Scientist: The site is a largely helical surface where aromatic and aliphatic side chains lie among glutamines and a glutamate, so a binder has to cover greasy patches while satisfying their polar neighbours. It belongs to a saposin-like type B domain-containing protein from Hexamita inflata, and the sequence may be just one domain. The binder is a nanobody.

The target sequence is: MFQLIYVMLSNEIFKIDLKCDVCVIVIDSVYAYVEDQDNEQAVTEYLGKVCEYIPQDLFNWCEQMIQTYYQVLIQEIVEGHPPYEICQSLTLC

The starting nanobody is: QVQLQESGGGLVQAGGSLRLSCAVSGIIFSDYHMYWYRQAPGKQRELVAIILIKGKTVYADSAKGRFTISRDNTKNTVYLQMDNLKPEDTAVYYCNALNLDGSYWGQGTQVTVSS

Predicted starting complex, target first:
Amino acid sequence: MFQLIYVMLSNEIFKIDLKCDVCVIVIDSVYAYVEDQDNEQAVTEYLGKVCEYIPQDLFNWCEQMIQTYYQVLIQEIVEGHPPYEICQSLTLC
Amino acid sequence: QVQLQESGGGLVQAGGSLRLSCAVSGIIFSDYHMYWYRQAPGKQRELVAIILIKGKTVYADSAKGRFTISRDNTKNTVYLQMDNLKPEDTAVYYCNALNLDGSYWGQGTQVTVSS
Repeated sequence: MFQLIYVMLSNEIFKIDLKCDVCVIVIDSVYAYVEDQDNEQAVTEYLGKVCEYIPQDLFNWCEQMIQTYYQVLIQEIVEGHPPYEICQSLTLC
Repeated sequence: QVQLQESGGGLVQAGGSLRLSCAVSGIIFSDYHMYWYRQAPGKQRELVAIILIKGKTVYADSAKGRFTISRDNTKNTVYLQMDNLKPEDTAVYYCNALNLDGSYWGQGTQVTVSS
């Protein structure tokens, strides 16, 4: 009983940290690997494949995050905002 | 039971203004980003404006400079102020409450802009 409750609480805390980390890593990778990050199409194409580089057990969450927030992510990335600030505005951090 | 109820639509002449409201119940409104979409006959639904939980706004190009999204967490309501309306703005306007845990839609309100 207590170990299950602890694991459930640890999972919840772990999920919160993961949301922020995955969000920041995704945006950092766009800034690192997309040559023309002012180009909305280039950013969109990279975001469509970035989750393939995320660990397999986080892939579905990465895909869900991008599908849910892609319009905000694209605009904020093209405008060059810091990754942590973008992820905070989405309440992922 | 989650409910999103749009209001404020109607018929307006080109150059006129309308203010749409979307009243939300059944969820913790302050935990959701709020979106406005529109759908004209024969077209796909398209984004108009977003207001994030902390107040940052995002606008589609067609809305920039003419439309203003705002929210009032004390009234559980999101607004869309639409100024300098054009016939091309004629559509059903939908509000959407969204976060990673859920997505909820209103039934829409008709906006008709006559030339």

How should I read the comparisons?

Colleague: The structures and every gain or loss in binding are computed, with no measurement to confirm them. Each round makes substitutions in the best design so far, the baseline, and is compared with it. Numbering runs sequentially along each chain and follows no antibody scheme.

Scientist: What does I53G do in the nanobody's CDR2?

Colleague: Predicted affinity rises, and I53G enters the baseline. The isoleucine rests against target T91, whereas glycine makes no lasting contact. Nearby, however, binder K54 gains a hydrogen bond to the backbone of target Q88, and the backbone of binder T57 gains one to target Q75. Glycine's flexibility may let the loop settle into a shape that allows these bonds.

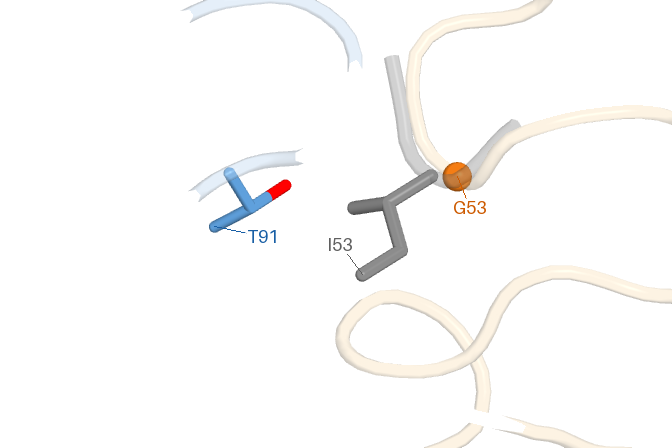
I53G beside target T91, with the old side chain in gray, the new residue in orange and the target in blue. Each close-up shows one of several predicted models, with close polar atoms joined by dashes; the description keeps to bonds found in a majority of the models.

Scientist: And L52Y, next door?

Colleague: Predicted binding is much weaker, so leucine stays. It lies against target V72, S89 and L90, a mostly nonpolar patch. With tyrosine, the model cannot place the nanobody reliably, so there are no new contacts to interpret. The large ring and its hydroxyl may not fit where leucine does.

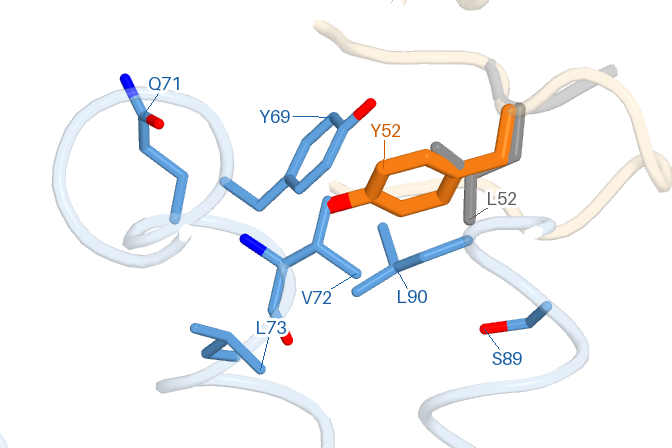
L52Y laid onto the earlier design's pose, with target residues including Y69, V72, S89 and L90.

Scientist: What about L100M in CDR3?

Colleague: It outperforms the baseline in silico and is carried forward. Leucine touches target W61, Q64, T68 and Y69, while its backbone hydrogen-bonds to Q64 and Y69. Methionine keeps all of that and also reaches target M65. Its longer, unbranched side chain probably fills this hydrophobic patch more completely.

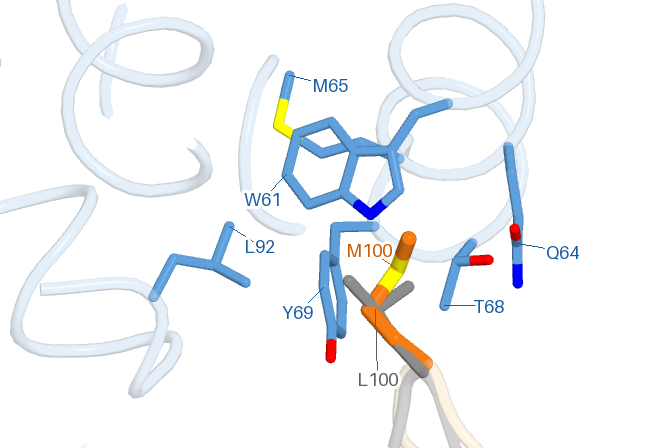
L100M among target W61, Q64, M65, T68, Y69 and L92.

Scientist: With I53G/L100M in place, how does V58F in CDR2 fare?

Colleague: Predicted affinity is about the same, and the baseline keeps valine. Valine contacts target V72 and Q75, and phenylalanine extends that to E76. Meanwhile, binder K56 stops packing against E76, and the backbone of binder T57 loses its hydrogen bond to Q75. The gain and the losses may simply cancel.

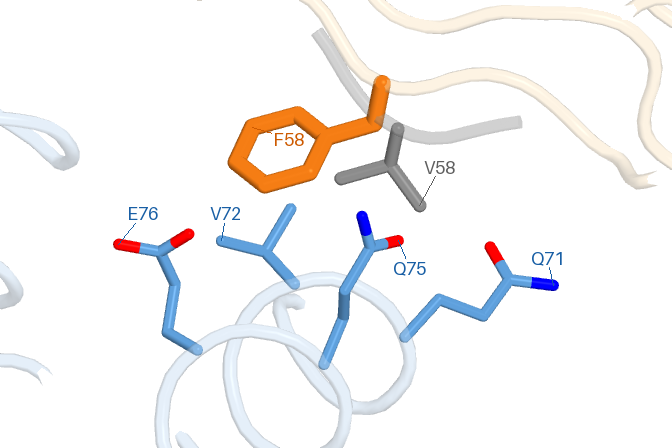
V58F with target Q71, V72, Q75 and E76.

Scientist: What happens with H33Y in CDR1?

Colleague: By the model, that variant is far less likely to bind, and it is dropped. The histidine sits against target Y69 and L90 and hydrogen-bonds to the L90 backbone. Tyrosine gives no dependable complex. Although it is also aromatic, its hydrogen-bonding group sits farther out, so it may be too long to make the same bond.

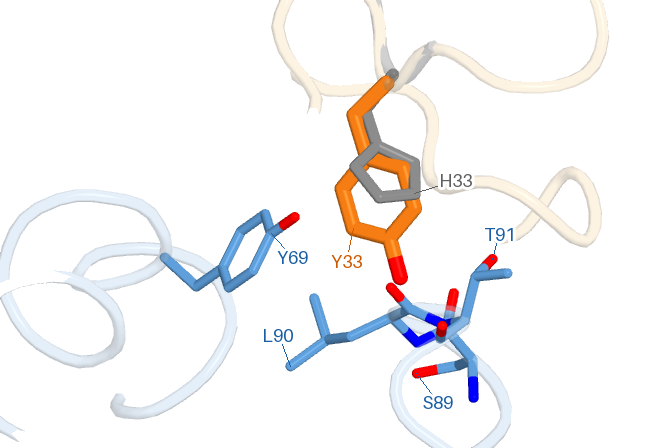
H33Y overlaid on the earlier pose, near target Y69, S89, L90 and T91.

Scientist: And H33Y/N99M, which adds a CDR3 substitution?

Colleague: The pair underperforms badly in silico, so neither is kept. Binder N99 only grazes target T68 and Y69, and the variant's placement is too uncertain to show what methionine does. Losing the histidine could account for the result by itself. All we learn of N99M is that it does not rescue H33Y.

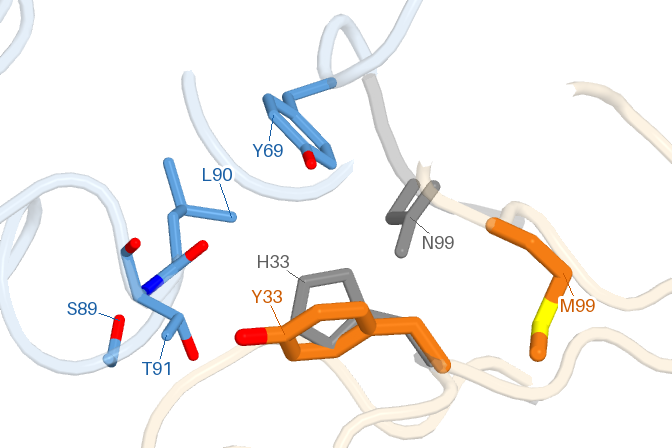
H33Y/N99M superimposed on the earlier pose, with target Y69, S89, L90 and T91.

Scientist: Back in CDR2, what does K56Y give?

Colleague: A steep fall in predicted affinity, so lysine remains. It lies along target E76 and forms a salt bridge with it. Tyrosine has no positive charge to offer the carboxylate, which plausibly explains why no convincing bound arrangement emerges.

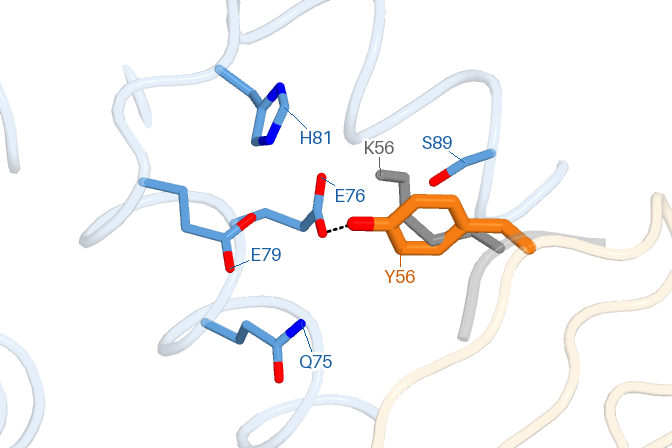
K56Y with target Q75, E76, E79, H81 and S89.

Scientist: How does the CDR3 pair L98S/M100Y compare?

Colleague: Its predicted binding is far weaker, and the baseline stands. Binder L98 covers target T68, while M100 spans the patch around target W61, M65 and Y69. The variant has no trustworthy pose. Serine removes nonpolar surface and tyrosine puts a rigid ring in place of a pliable chain, so either or both could be responsible.

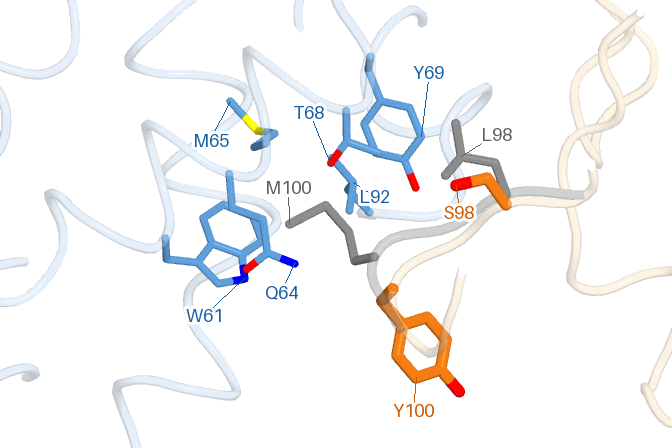
L98S/M100Y laid onto the earlier pose, with target residues including W61, M65, T68 and Y69.

Scientist: What about H33Y/L52S, across CDR1 and CDR2?

Colleague: Predicted affinity falls sharply, and both are discarded. Binder H33 and L52 each touch target L90, so this pair alters two neighbours of the same residue, and the model finds no clear way to dock it. Serine probably covers less of the patch than leucine, but H33Y is so damaging alone that L52S cannot be judged separately.

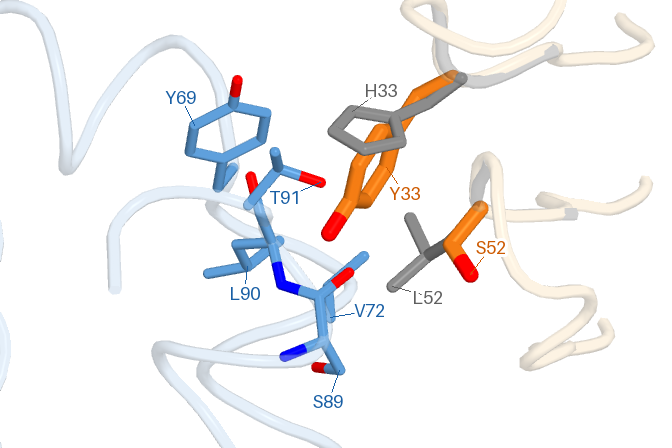
H33Y/L52S overlaid on the earlier pose, near target Y69, V72, S89, L90 and T91.

Scientist: Suppose the only substitution is M100S.

Colleague: Then the nanobody is much less likely to bind, by the model, and methionine is retained. Serine could in principle make the same backbone hydrogen bonds to target Q64 and Y69, yet no reliable complex appears. That suggests the side chain's packing around target W61 and M65 matters too, and serine is too short and polar to supply it.

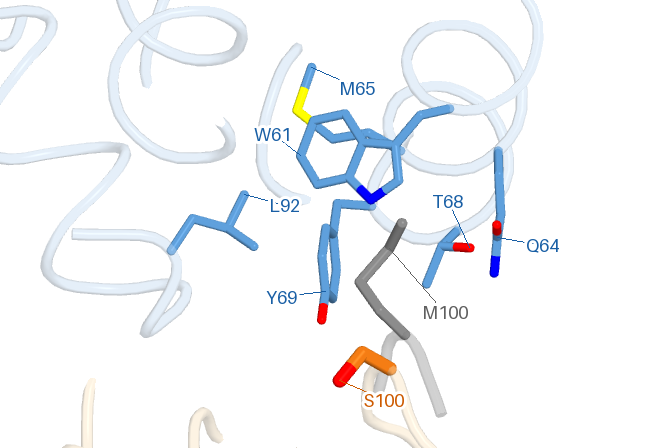
M100S placed on the earlier pose, with target residues including W61, Q64, M65 and Y69.

Scientist: And M100H?

Colleague: It underperforms by a wide margin in silico, leaving the baseline as it is. Histidine has more bulk than serine, but its binding geometry is also unresolved. Since leucine and methionine both sit against target W61 and Y69, I infer that the patch prefers a flexible, nonpolar chain to a polar ring.

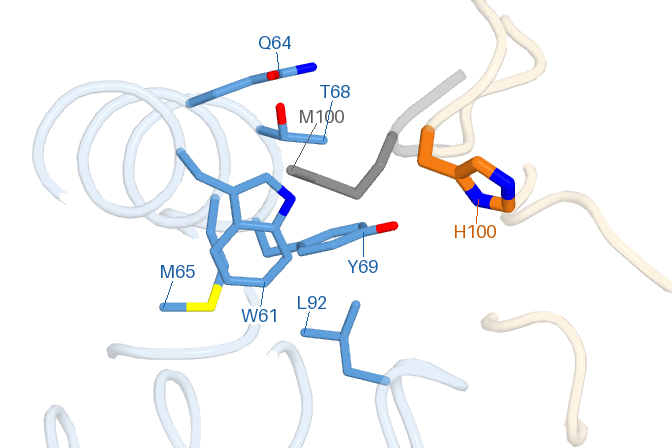
M100H superimposed on the earlier pose, with target residues including W61, M65, T68 and Y69.

Scientist: What does L52M do in CDR2?

Colleague: Predicted binding becomes much weaker, so it is not adopted. Methionine still touches target V72 and L90 but loses leucine's contact with S89. That small difference does not fully explain so large a drop. Leucine's branched shape may matter here as well as its hydrophobicity.

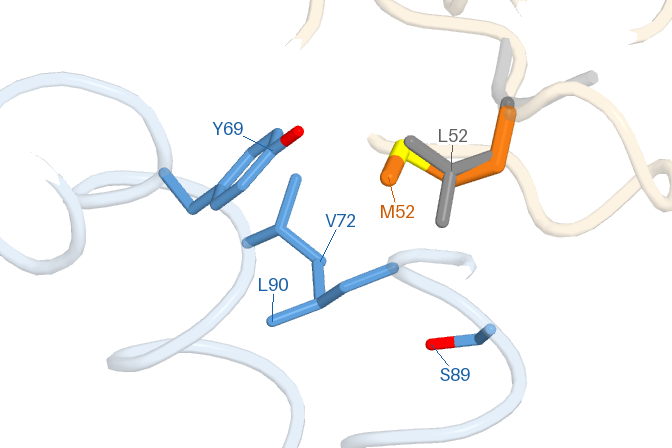
L52M with target Y69, V72, S89 and L90.

Scientist: How does the round with H33Y/Y59E turn out?

Colleague: The model makes it far less likely to bind, and neither substitution is kept. Binder Y59, in CDR2, only brushes target Q75, and the variant cannot be positioned with confidence. The histidine that bonds to the backbone of target L90 is again missing, so the glutamate's own effect is unknown.

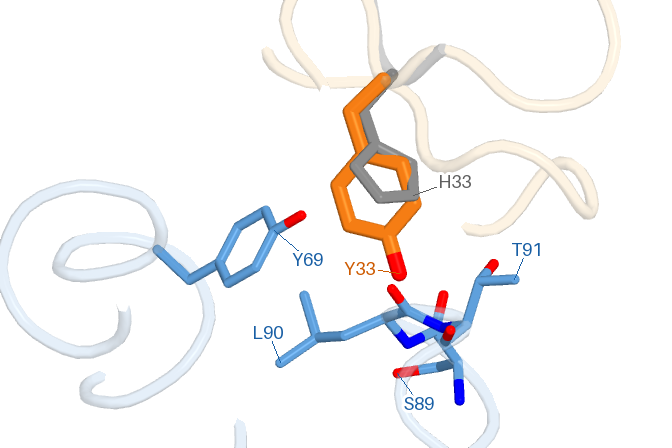
H33Y from this pair, laid onto the earlier pose near target Y69, S89, L90 and T91.

Scientist: And I50F, at the start of CDR2?

Colleague: Predicted affinity drops a long way, and isoleucine stays. It meets target V72 in a simple aliphatic contact, whereas phenylalanine yields no well-defined complex. Both are hydrophobic, so the likelier difficulty is fitting a broad ring against the helix.

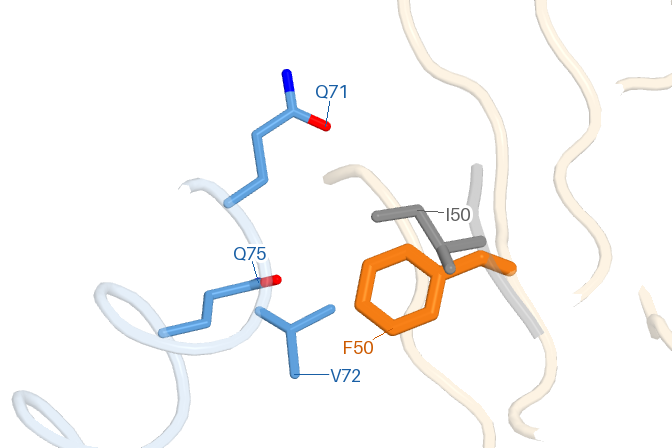
I50F with target Q71, V72 and Q75.

Scientist: What comes of N99G in CDR3?

Colleague: Much weaker predicted binding, so the baseline keeps asparagine. Its glancing contacts with target T68 and Y69 do not explain this, and the glycine variant offers no credible pose to inspect. Binder N99 lies between L98 and M100, and it may help hold the loop in a shape that presents both to the target.

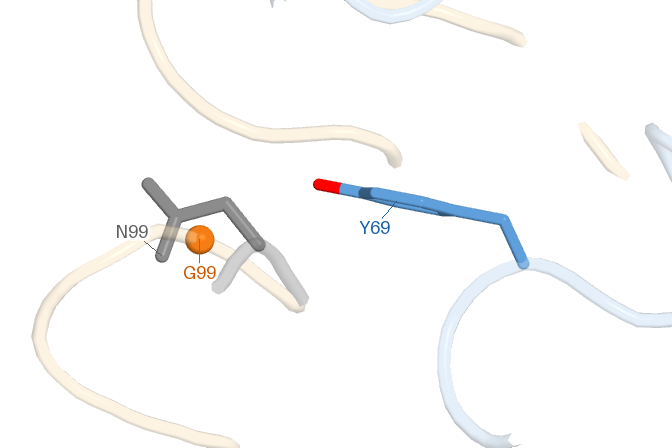
N99G overlaid on the earlier pose, beside target Y69.

Scientist: What about V58F/S103D, in CDR2 and CDR3?

Colleague: Predicted binding is stronger, and both substitutions join the baseline. Phenylalanine again adds target E76 to valine's contacts with V72 and Q75, and binder Y37, in the framework, gains a hydrogen bond to target Q71. On the other side, binder L52 no longer packs against V72, binder K56 no longer packs against E76, and the backbone bond from binder T57 to Q75 is lost.

V58F alone makes little difference on the same baseline, so S103D appears to tip the balance, at least alongside phenylalanine. Yet neither serine nor aspartate at 103 holds a steady contact with the target. Any effect is presumably indirect, and the contacts do not reveal how it works.

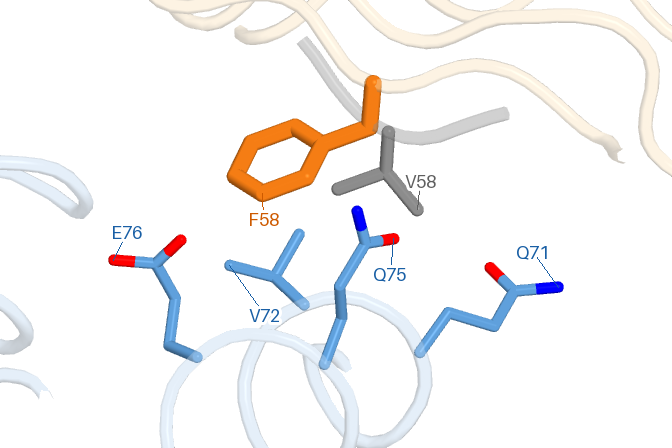
V58F from this pair, with target Q71, V72, Q75 and E76.

Scientist: From that baseline, what does L52K do?

Colleague: It heavily underperforms in silico and is set aside. Leucine now touches target S89 and L90, and with lysine the model settles on no firm arrangement. Burying a charge beside L90 would probably be costly, and lysine, like methionine, lacks leucine's branching.

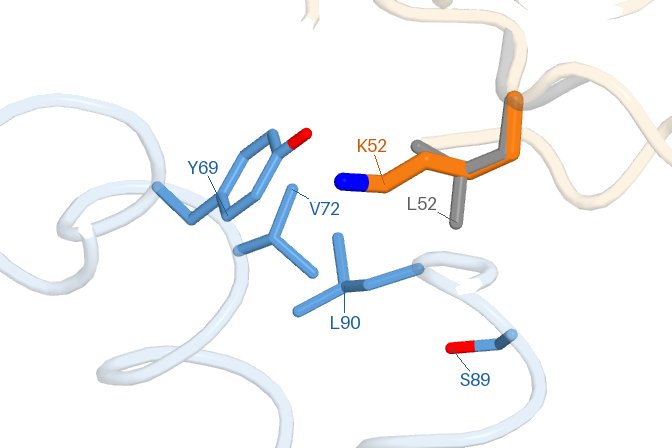
L52K laid onto the earlier pose, near target Y69, V72, S89 and L90.

Scientist: And D31E in CDR1?

Colleague: Predicted affinity is essentially unchanged, so aspartate stays. Neither residue keeps in contact with the target, and the charge is the same. Binder L52 regains its contact with target V72, without any clear benefit.

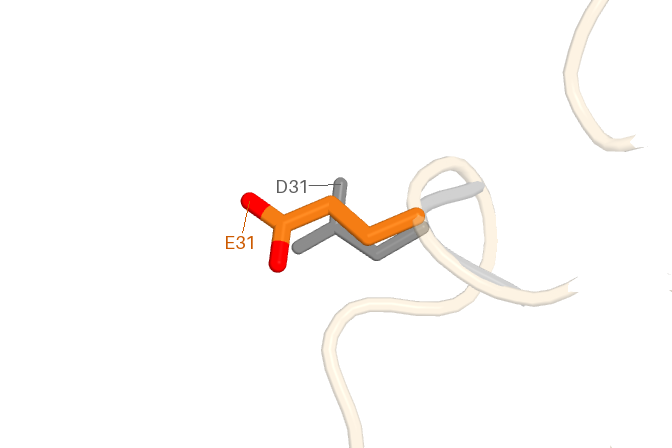
D31E, with no target residue close enough to be drawn.

Scientist: How does K56H fare in CDR2?

Colleague: The variant is far less likely to bind, by the model, so lysine is kept. In this baseline K56 still forms its salt bridge with target E76, while histidine leaves the complex poorly defined. Histidine is shorter and mostly uncharged at neutral pH. Together with K56Y, this points to a need for a positive charge that can reach the glutamate.

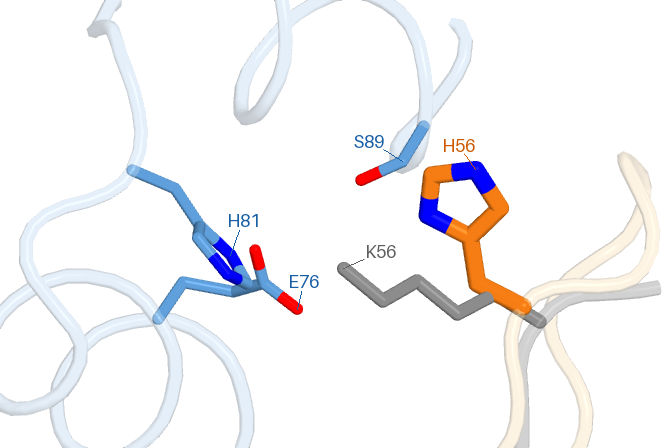
K56H with target E76, H81 and S89.

Scientist: Which design comes out best overall?

Colleague: The one carrying I53G/V58F/L100M/S103D. Its predicted binding is far stronger than that of the starting nanobody, although the modelled interface is only moderately confident.

Its sequence is: QVQLQESGGGLVQAGGSLRLSCAVSGIIFSDYHMYWYRQAPGKQRELVAIILGKGKTFYADSAKGRFTISRDNTKNTVYLQMDNLKPEDTAVYYCNALNMDGDYWGQGTQVTVSS

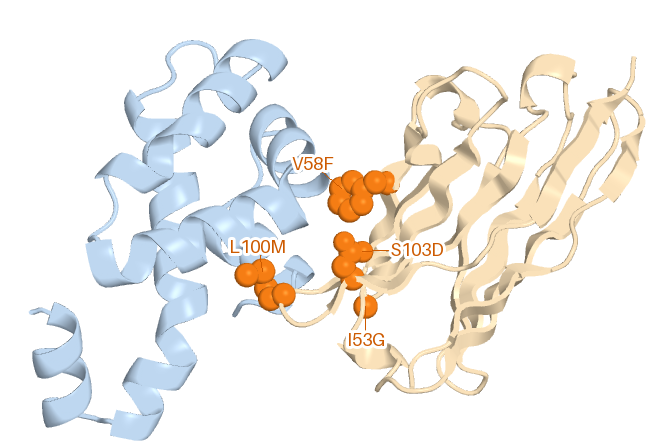
The whole final complex, with the target in pale blue, the binder in pale orange and the side chains that differ from the start as orange spheres.

Scientist: So what does this target want from a binder?

Colleague: The predictions favor closely fitted nonpolar side chains supported by specific polar bonds. In CDR3, that means methionine at 100 against target W61, Q64, M65, T68 and Y69, with its backbone bonded to Q64 and Y69. Binder L98 covers target T68, and asparagine is favored between them at 99. Around target L90, they favor leucine at binder position 52 and histidine at 33, which bonds to the L90 backbone.

Target E76 is best paired with lysine at binder position 56. Phenylalanine at 58 covers target V72, Q75 and E76, though a predicted gain appears only together with S103D. Glycine at 53 seems to help binder K54 reach the backbone of target Q88, and binder Y37 adds a hydrogen bond to target Q71.

The predictions argue against tyrosine at 33, bulky rings at 50 or 52, methionine or lysine at 52, polar side chains at 100 and loss of the positive charge at 56. They also advise treating glycine case by case: it is favored at 53 but strongly disfavored at 99, even though that asparagine hardly meets the target.